# Redesigning a minibinder for an HD domain-containing protein

The target was an HD domain-containing protein from Xylariaceae.

Target sequence: MKFSSISSVLALAASVAAVPQKRCAGNSTVPYTVISGVKVIDTPLVRKARELMEANFEPFLIRHVYRTWLFGAAAINNNATLSAKIDVEAHAVACLLHDVGWDTRDNSPFVSNDKRFEVDAAIYTANFLRENGIKGEWSPHRIQNVWHGIALHGTSNIGLFSEEINVAFIVESINMDYPGPHPRFPVEDYDHIIADYSFDGLGEGTNRAFTHIAATKPAATYDTFLEPWGVAFVEGYNPVGHRLFDRGNPNVTSPPPTKRNVHGTY

Starting binder sequence: MGIFEIFESIQILNNQLGDHPDYRDDVKELLKEVLEYMDSSDGGESPEEFYEKMQKKFIRIIRRYERRRRRRR

This is the structural model for those sequences.
Amino acid sequence: MKFSSISSVLALAASVAAVPQKRCAGNSTVPYTVISGVKVIDTPLVRKARELMEANFEPFLIRHVYRTWLFGAAAINNNATLSAKIDVEAHAVACLLHDVGWDTRDNSPFVSNDKRFEVDAAIYTANFLRENGIKGEWSPHRIQNVWHGIALHGTSNIGLFSEEINVAFIVESINMDYPGPHPRFPVEDYDHIIADYSFDGLGEGTNRAFTHIAATKPAATYDTFLEPWGVAFVEGYNPVGHRLFDRGNPNVTSPPPTKRNVHGTY
Amino acid sequence: MGIFEIFESIQILNNQLGDHPDYRDDVKELLKEVLEYMDSSDGGESPEEFYEKMQKKFIRIIRRYERRRRRRR
Repeated sequence: MKFSSISSVLALAASVAAVPQKRCAGNSTVPYTVISGVKVIDTPLVRKARELMEANFEPFLIRHVYRTWLFGAAAINNNATLSAKIDVEAHAVACLLHDVGWDTRDNSPFVSNDKRFEVDAAIYTANFLRENGIKGEWSPHRIQNVWHGIALHGTSNIGLFSEEINVAFIVESINMDYPGPHPRFPVEDYDHIIADYSFDGLGEGTNRAFTHIAATKPAATYDTFLEPWGVAFVEGYNPVGHRLFDRGNPNVTSPPPTKRNVHGTY
Repeated sequence: MGIFEIFESIQILNNQLGDHPDYRDDVKELLKEVLEYMDSSDGGESPEEFYEKMQKKFIRIIRRYERRRRRRR
């Protein structure tokens, strides 16, 4: 007879009242607001991250990053261990800014010519914290938690296994962005969140962003989960010779030619 | 179980299908399924149901590829 999962769930429900703790030296209490029925941190730094994201993202991407934050926050609120351990300000900034590397605009302030989009966002967000965080509150270690959470969010089979919970839970929160029931919080919270931040346009927008990345910096996409977008939709994209596997198979040539594909459509 | 694990599975399959005559169409179809799931506002599939569906599609594509390899021999 298996019983430990039931005991864990009951203990979790009984301990919902835990209060999130400050993560930095000497400053005031952590203020909160409510978004879509979810209690979330509301500091000047988090408001600045929200403003930056809202000024620079397309509507579908705004809804996406809000859902990752709100799903993660709902999970934190529903779990005493998470409430006690998670750096909620770092988590909020990480969720809100994790996709600045999706920017398709010419001369983007976020996008490099040579790095994975996750790394672009990690670099930008670490600098955002250095520039906008209260002096003395953002140690190198605290900033690196955000950097790694963002950098690893697309490599969840690494990021979810970080011994640093403030890395792993950023990754988990971003990976929560899918339709349907979530085990970490009540369906009522899910329904309130998607009523305000629907999935509409996420697939179409993601397709355009990933196709653009594969088209504009293909070298940052070989051996990554973006490679299929290059293969499927980018004329002239050829990963053969650029992948780790190709080092062991020197006779492998270009894949068969494909028809020209429309950018960003599926 | 996340969406990125599905993307990585498609990437692995894409690497395995390099000489398959239909692999670009198979990649497009898999991406379309994932993107339509991501867009879904109707809540018709659980994550577990979607994952099982995608696994079955991966298996069917692999089996079709293996049959075509045998016929070419």

Every structure and every effect on binding described here came from a prediction model, not from a laboratory experiment.

## Round 1: I10K/P47I

With I10K/P47I, the modelled complex seemed about as tightly bound as before. In the binder's first helix, lysine gave up most of I10's packing against target P228, while in the third, isoleucine took over proline's contact with target Y178. The binder shifted and gained hydrogen bonds to target N175, perhaps in compensation. The starting design remained the reference.

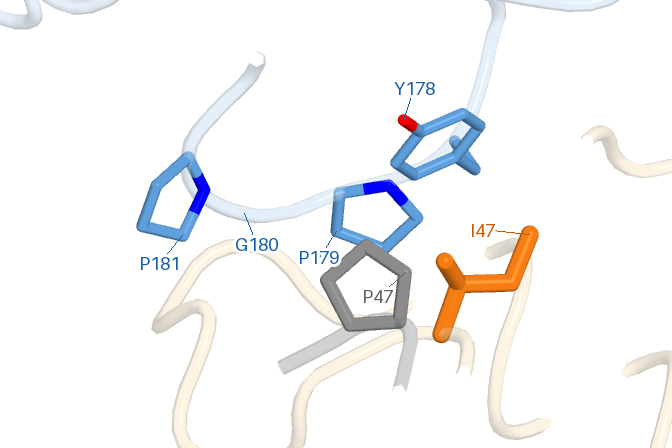
Binder replacement P47I, with the old side chain gray, the new one orange, and target Y178 and P179 blue. Here and below, any dashes link polar atoms that lie close in one sampled model; the description keeps to bonds found in a majority of the models.

## Round 2: F4I

Variant F4I brought a predicted gain in affinity and became the reference. This first-helix position let go of target H153 but kept G154, N175 and F225, and binder N14 picked up target P228. The smaller, still hydrophobic side chain may have let the helix settle more comfortably.

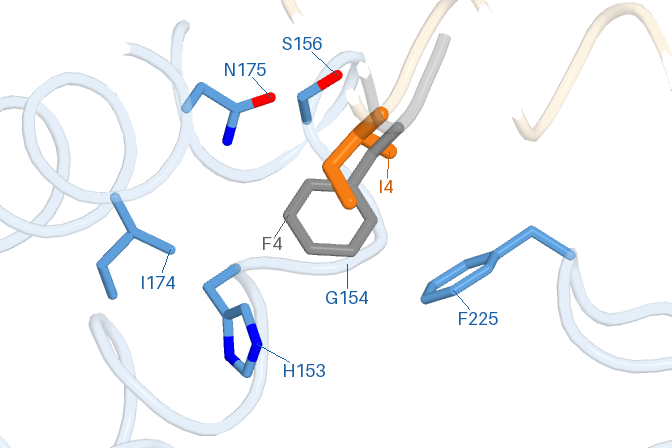
F4I among target H153, G154, N175 and F225.

## Round 3: E5M/Y23D

Per the model, E5M/Y23D probably lowered affinity, and the pair was dropped. Binder position 5 only grazed target S156 either way. In the second helix, Y23 had rested on target V231, a contact the short, charged aspartate could not hold. That seemed the likelier cause, although neither replacement was tested alone.

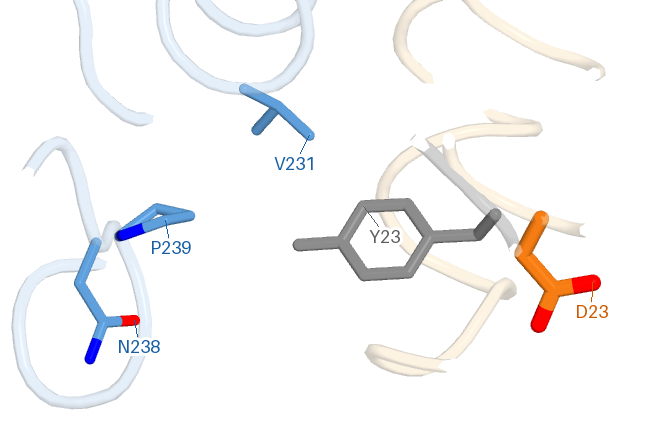
Y23D beside target V231, N238 and P239.

## Round 4: G2M/S41H

With G2M/S41H, the predicted complex seemed more loosely bound, so the reference stood. Yet both loop positions gained contacts: methionine lay against target L160 and N175, and histidine hydrogen-bonded to target D200. Binder N14 lost target P228, but the contacts offered no clear explanation.

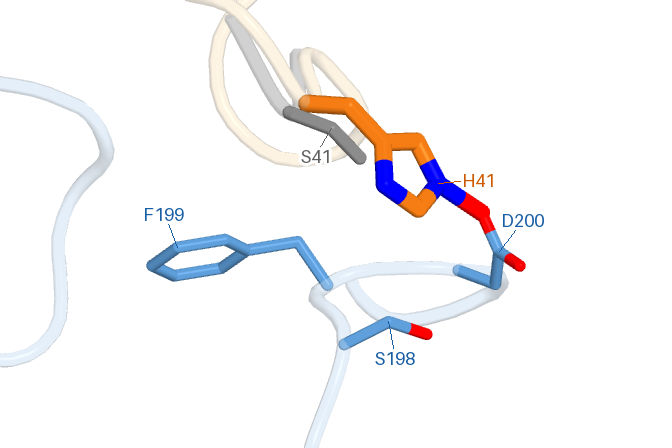
S41H near target S198, F199 and D200.

## Round 5: I4H/L31Y

Variant I4H/L31Y showed a large loss in computed affinity and was set aside. Binder I4 had sat against target G154, N175 and F225, and second-helix L31 against target P228 and W229. The variant could not be placed reliably, so a poor fit of these bulkier, more polar rings was only an inference.

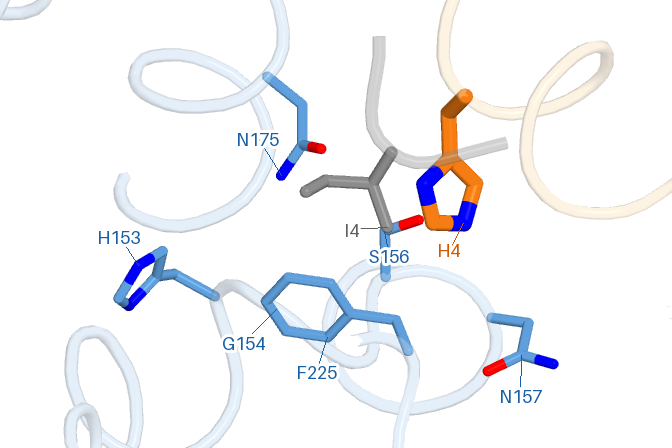
I4H with target G154, N175 and F225.

## Round 6: Q11L/N14A

According to the model, Q11L/N14A probably cut affinity sharply, and it was discarded. In the first helix, Q11 had covered target T224, F225 and P228, while N14 had hydrogen-bonded to target E227. The new binding arrangement was uncertain, but neither leucine nor alanine could have supplied a side-chain hydrogen bond.

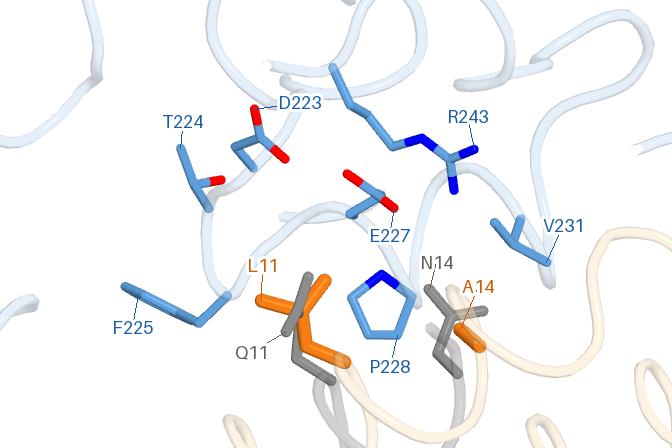
Q11L/N14A with target T224, F225, E227 and P228.

## Round 7: E8V

With E8V, the modelled complex seemed far more loosely bound, and the glutamate stayed. It had only brushed target G154, T155, S156 and F225, and the variant gave no dependable structure to inspect. Valine, branched close to the backbone, may have suited the first helix poorly.

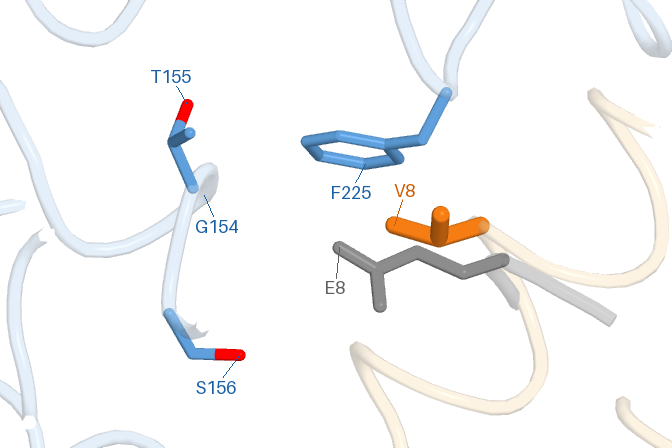
E8V near target G154, T155, S156 and F225.

## Round 8: G43N

Variant G43N suffered a large predicted loss in affinity and was not kept. Both residues merely skimmed the target around G180 and P181, so contacts explained little. This binder loop may have needed a backbone shape that glycine adopts more easily than other residues.

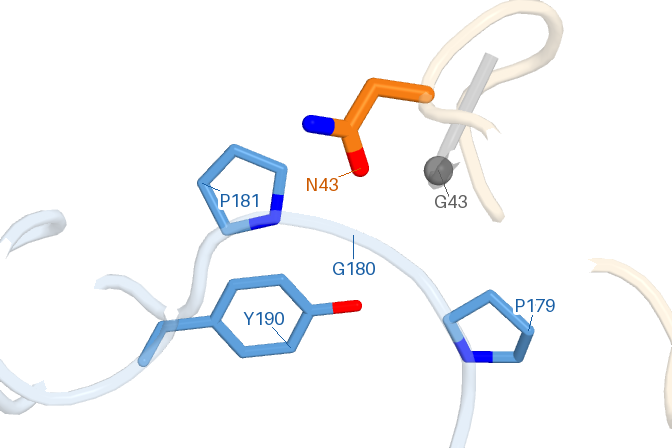
G43N beside target P179, G180, P181 and Y190.

## Round 9: M1L/F7S

Per the model, M1L/F7S probably lowered affinity greatly, leaving the reference in place. The binder's first-helix F7 had nestled among target F210, F225 and W229. Serine kept only F225, adding a hydrogen bond to its backbone, and the binder shifted. Losing aromatic packing was plausibly costly, but M1L, which gave up a faint contact with target Y178, could also have contributed.

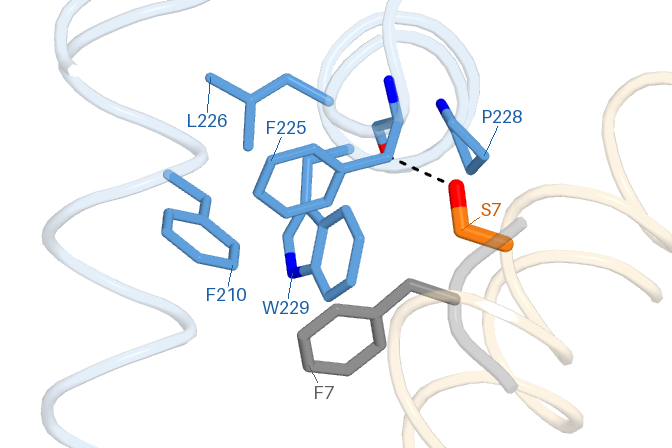
F7S among target F210, F225 and W229.

## Round 10: L35R/G43E

With L35R/G43E, the computed complex seemed much more loosely bound, and both were dropped. Second-helix L35 had lain against target G203 and N207, where a long, charged arginine might not fit. No trustworthy placement emerged, however, and replacing binder G43 alone had already been damaging, so the blame could not be divided.

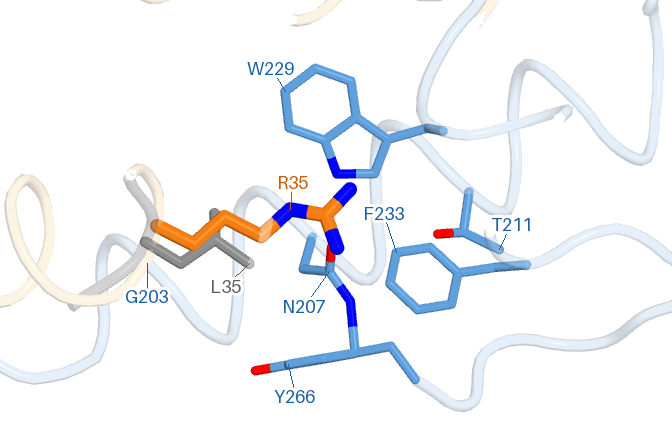
L35R, laid onto the earlier design's pose, near target G203, N207 and W229.

## Round 11: M1A

Variant M1A gave a large loss in predicted affinity, so methionine was retained. The binder's first residue lost its glancing contact with target Y178, and binder N14 came off target P228. Such small changes did not explain the size of the effect.

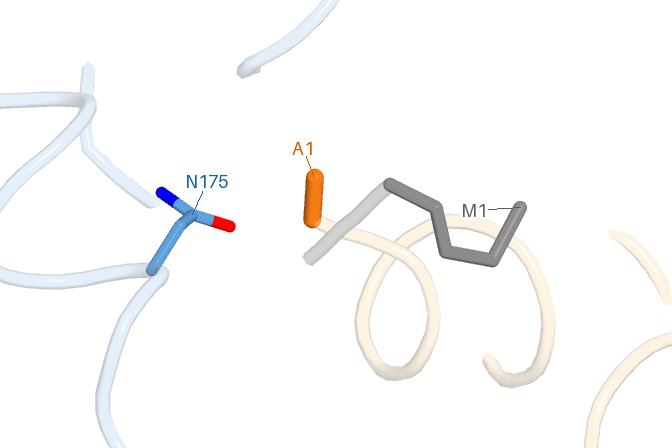
M1A near target N175, with the old binder laid onto the new pose.

## Round 12: N15Q/P47M

By the model's account, N15Q/P47M probably boosted affinity greatly, and it became the reference. First-helix N15 had hydrogen-bonded to target R243. Glutamine, one carbon longer, lay against R243 and bonded to target D223 and E227 instead. Binder Q11 also gained a hydrogen bond to target E227.

Methionine preserved the packing on target Y178, which binder I3 now joined. The richer polar network was an attractive explanation, but neither replacement was isolated.

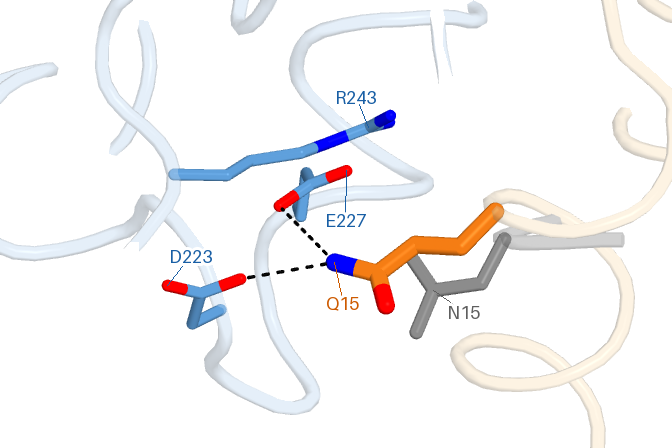
N15Q with target D223, E227 and R243.

## Round 13: D39E

With D39E, the predicted complex seemed about as tightly bound, and the reference held. The second-helix aspartate had hydrogen-bonded to the backbone of target G201, L202 and G203. The longer glutamate reached the backbone of target G203 and E204, as well as Y266, while binder Q15 lost its bond to target E227. These exchanges apparently balanced out.

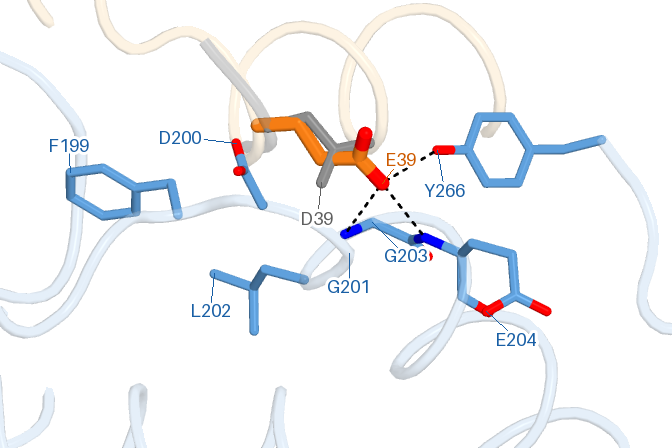
D39E along target G201, L202, G203, E204 and Y266.

## Round 14: S41V/E66F

Variant S41V/E66F showed a loss in modelled affinity and was left behind. Binder loop position 41 traded light contact with target I194 and F199 for equally light contact with D200, and third-helix position 66 had no lasting partner on the target either way. Binder I3 lost target Y178, but the cause remained unclear.

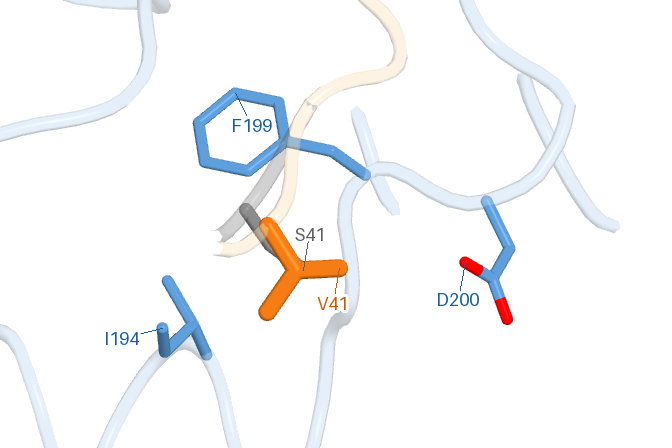
S41V near target I194, F199 and D200.

## Round 15: M38Y/R69N

Per the model, M38Y/R69N probably reduced affinity, and it was not adopted. Second-helix M38 had fitted against target L202 and T206, and tyrosine exchanged T206 for G203. Binder I3 moved from target Y178 to N175, while binder I4 and F7 lost target F225 and F210, respectively. The rigid ring may have displaced the first helix, though R69N, outside the interface, could not be ruled out.

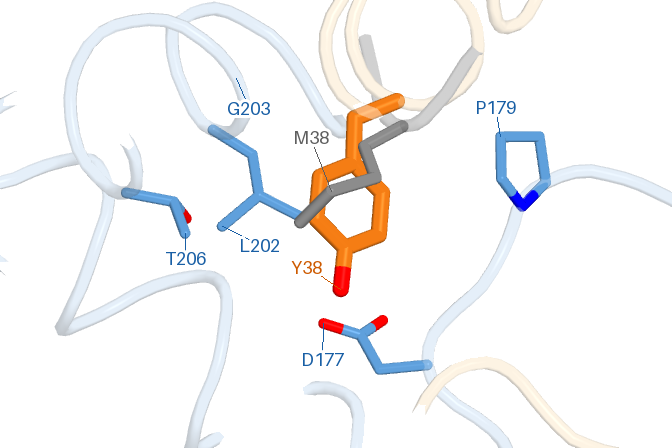
M38Y beside target L202, G203 and T206.

## Round 16: G2T

With G2T, the computed complex seemed roughly as tightly bound, so glycine stayed. Near the binder's N-terminus, threonine turned a passing contact with target N175 into packing and a hydrogen bond. Binder Q15 meanwhile lost its bond to target E227, possibly cancelling the benefit.

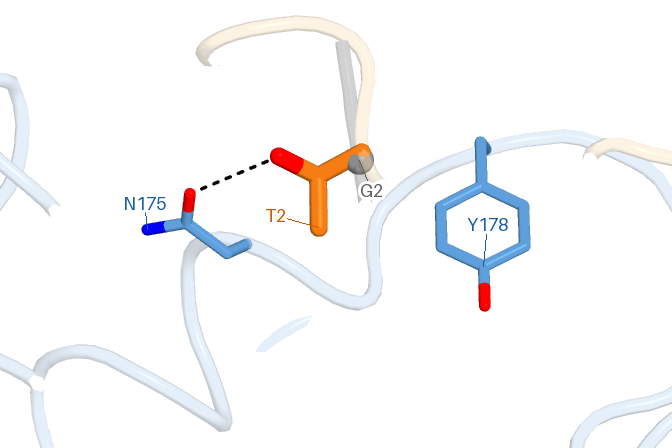
G2T with target N175 and Y178.

## Round 17: F7W/E8H

Variant F7W/E8H produced essentially no change in predicted affinity, and the reference stood. Tryptophan kept target F210, F225 and W229 and added T206. Histidine leaned on target F225 and bonded to the G154 backbone, but binder Q15 again lost its bond to target E227. At least in this pairing, a larger aromatic was tolerated and the charge of binder E8 seemed dispensable.

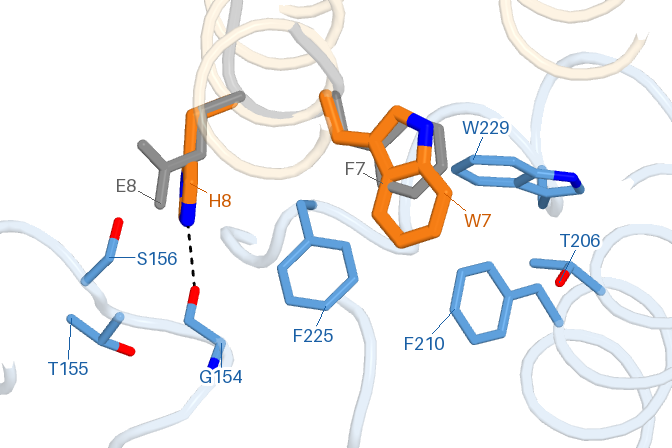
F7W/E8H among target G154, T206, F210, F225 and W229.

## Round 18: G18S/R24V

According to the model, G18S/R24V probably raised affinity, making it the new reference. Binder position 18 stayed at the fringe near target P255, now also grazing R243, and position 24 still only brushed target V231 and A232. Contacts did not explain the gain, although replacing a flexible glycine may have steadied the first helix.

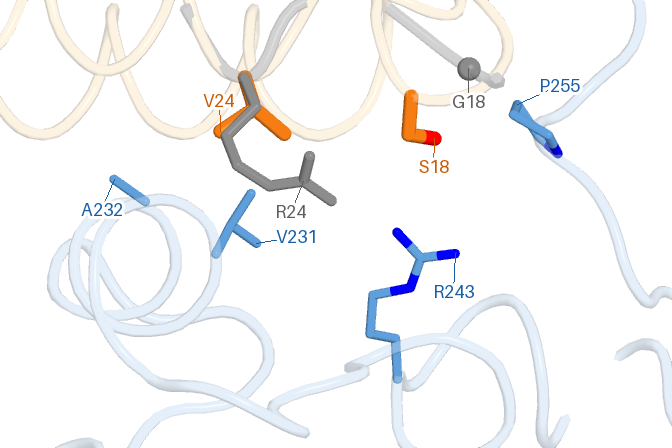
G18S/R24V near target V231, A232, R243 and P255.

## The design carrying F4I/N15Q/G18S/R24V/P47M

This last reference was the best design overall. Its interface was modelled with confidence, and it was predicted to bind far more tightly than the start.

Final binder sequence: MGIIEIFESIQILNQQLSDHPDYVDDVKELLKEVLEYMDSSDGGESMEEFYEKMQKKFIRIIRRYERRRRRRR

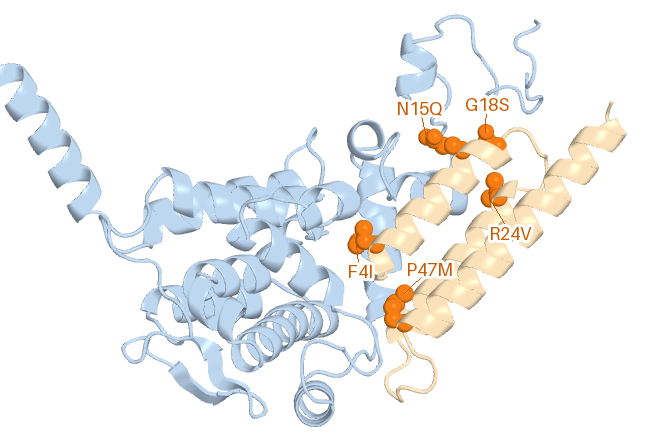
The whole final complex, with the target pale blue, the binder pale orange and side chains that differ from the start as orange spheres.

The predictions favored a hydrophobic face spread over the first two helices. It placed an aromatic at binder position 7 against target F210, F225 and W229, and a compact isoleucine at position 4 against target G154, N175 and F225. Binder I10, V27 and L31 gathered around target P228, and binder Y23 met target V231. Binder L35 and M38 lay along the target helix bearing T206, while binder I3 and M47 covered target Y178.

Around that face, the predictions favored polar side chains with enough reach: amides at binder positions 11, 14 and 15 to engage the target's acidic D223 and E227 patch, and either aspartate or glutamate at position 39 for the target backbone near G203.

They disfavored replacing binder M1 or G43 in the ways tried, and placing valine at position 8, even though these sites made little contact. With less certainty, because the replacements came in pairs, they also argued against stripping the rings from positions 7 and 23 or the amides from 11 and 14, and against bulkier, more polar side chains at 4, 31, 35 and 38.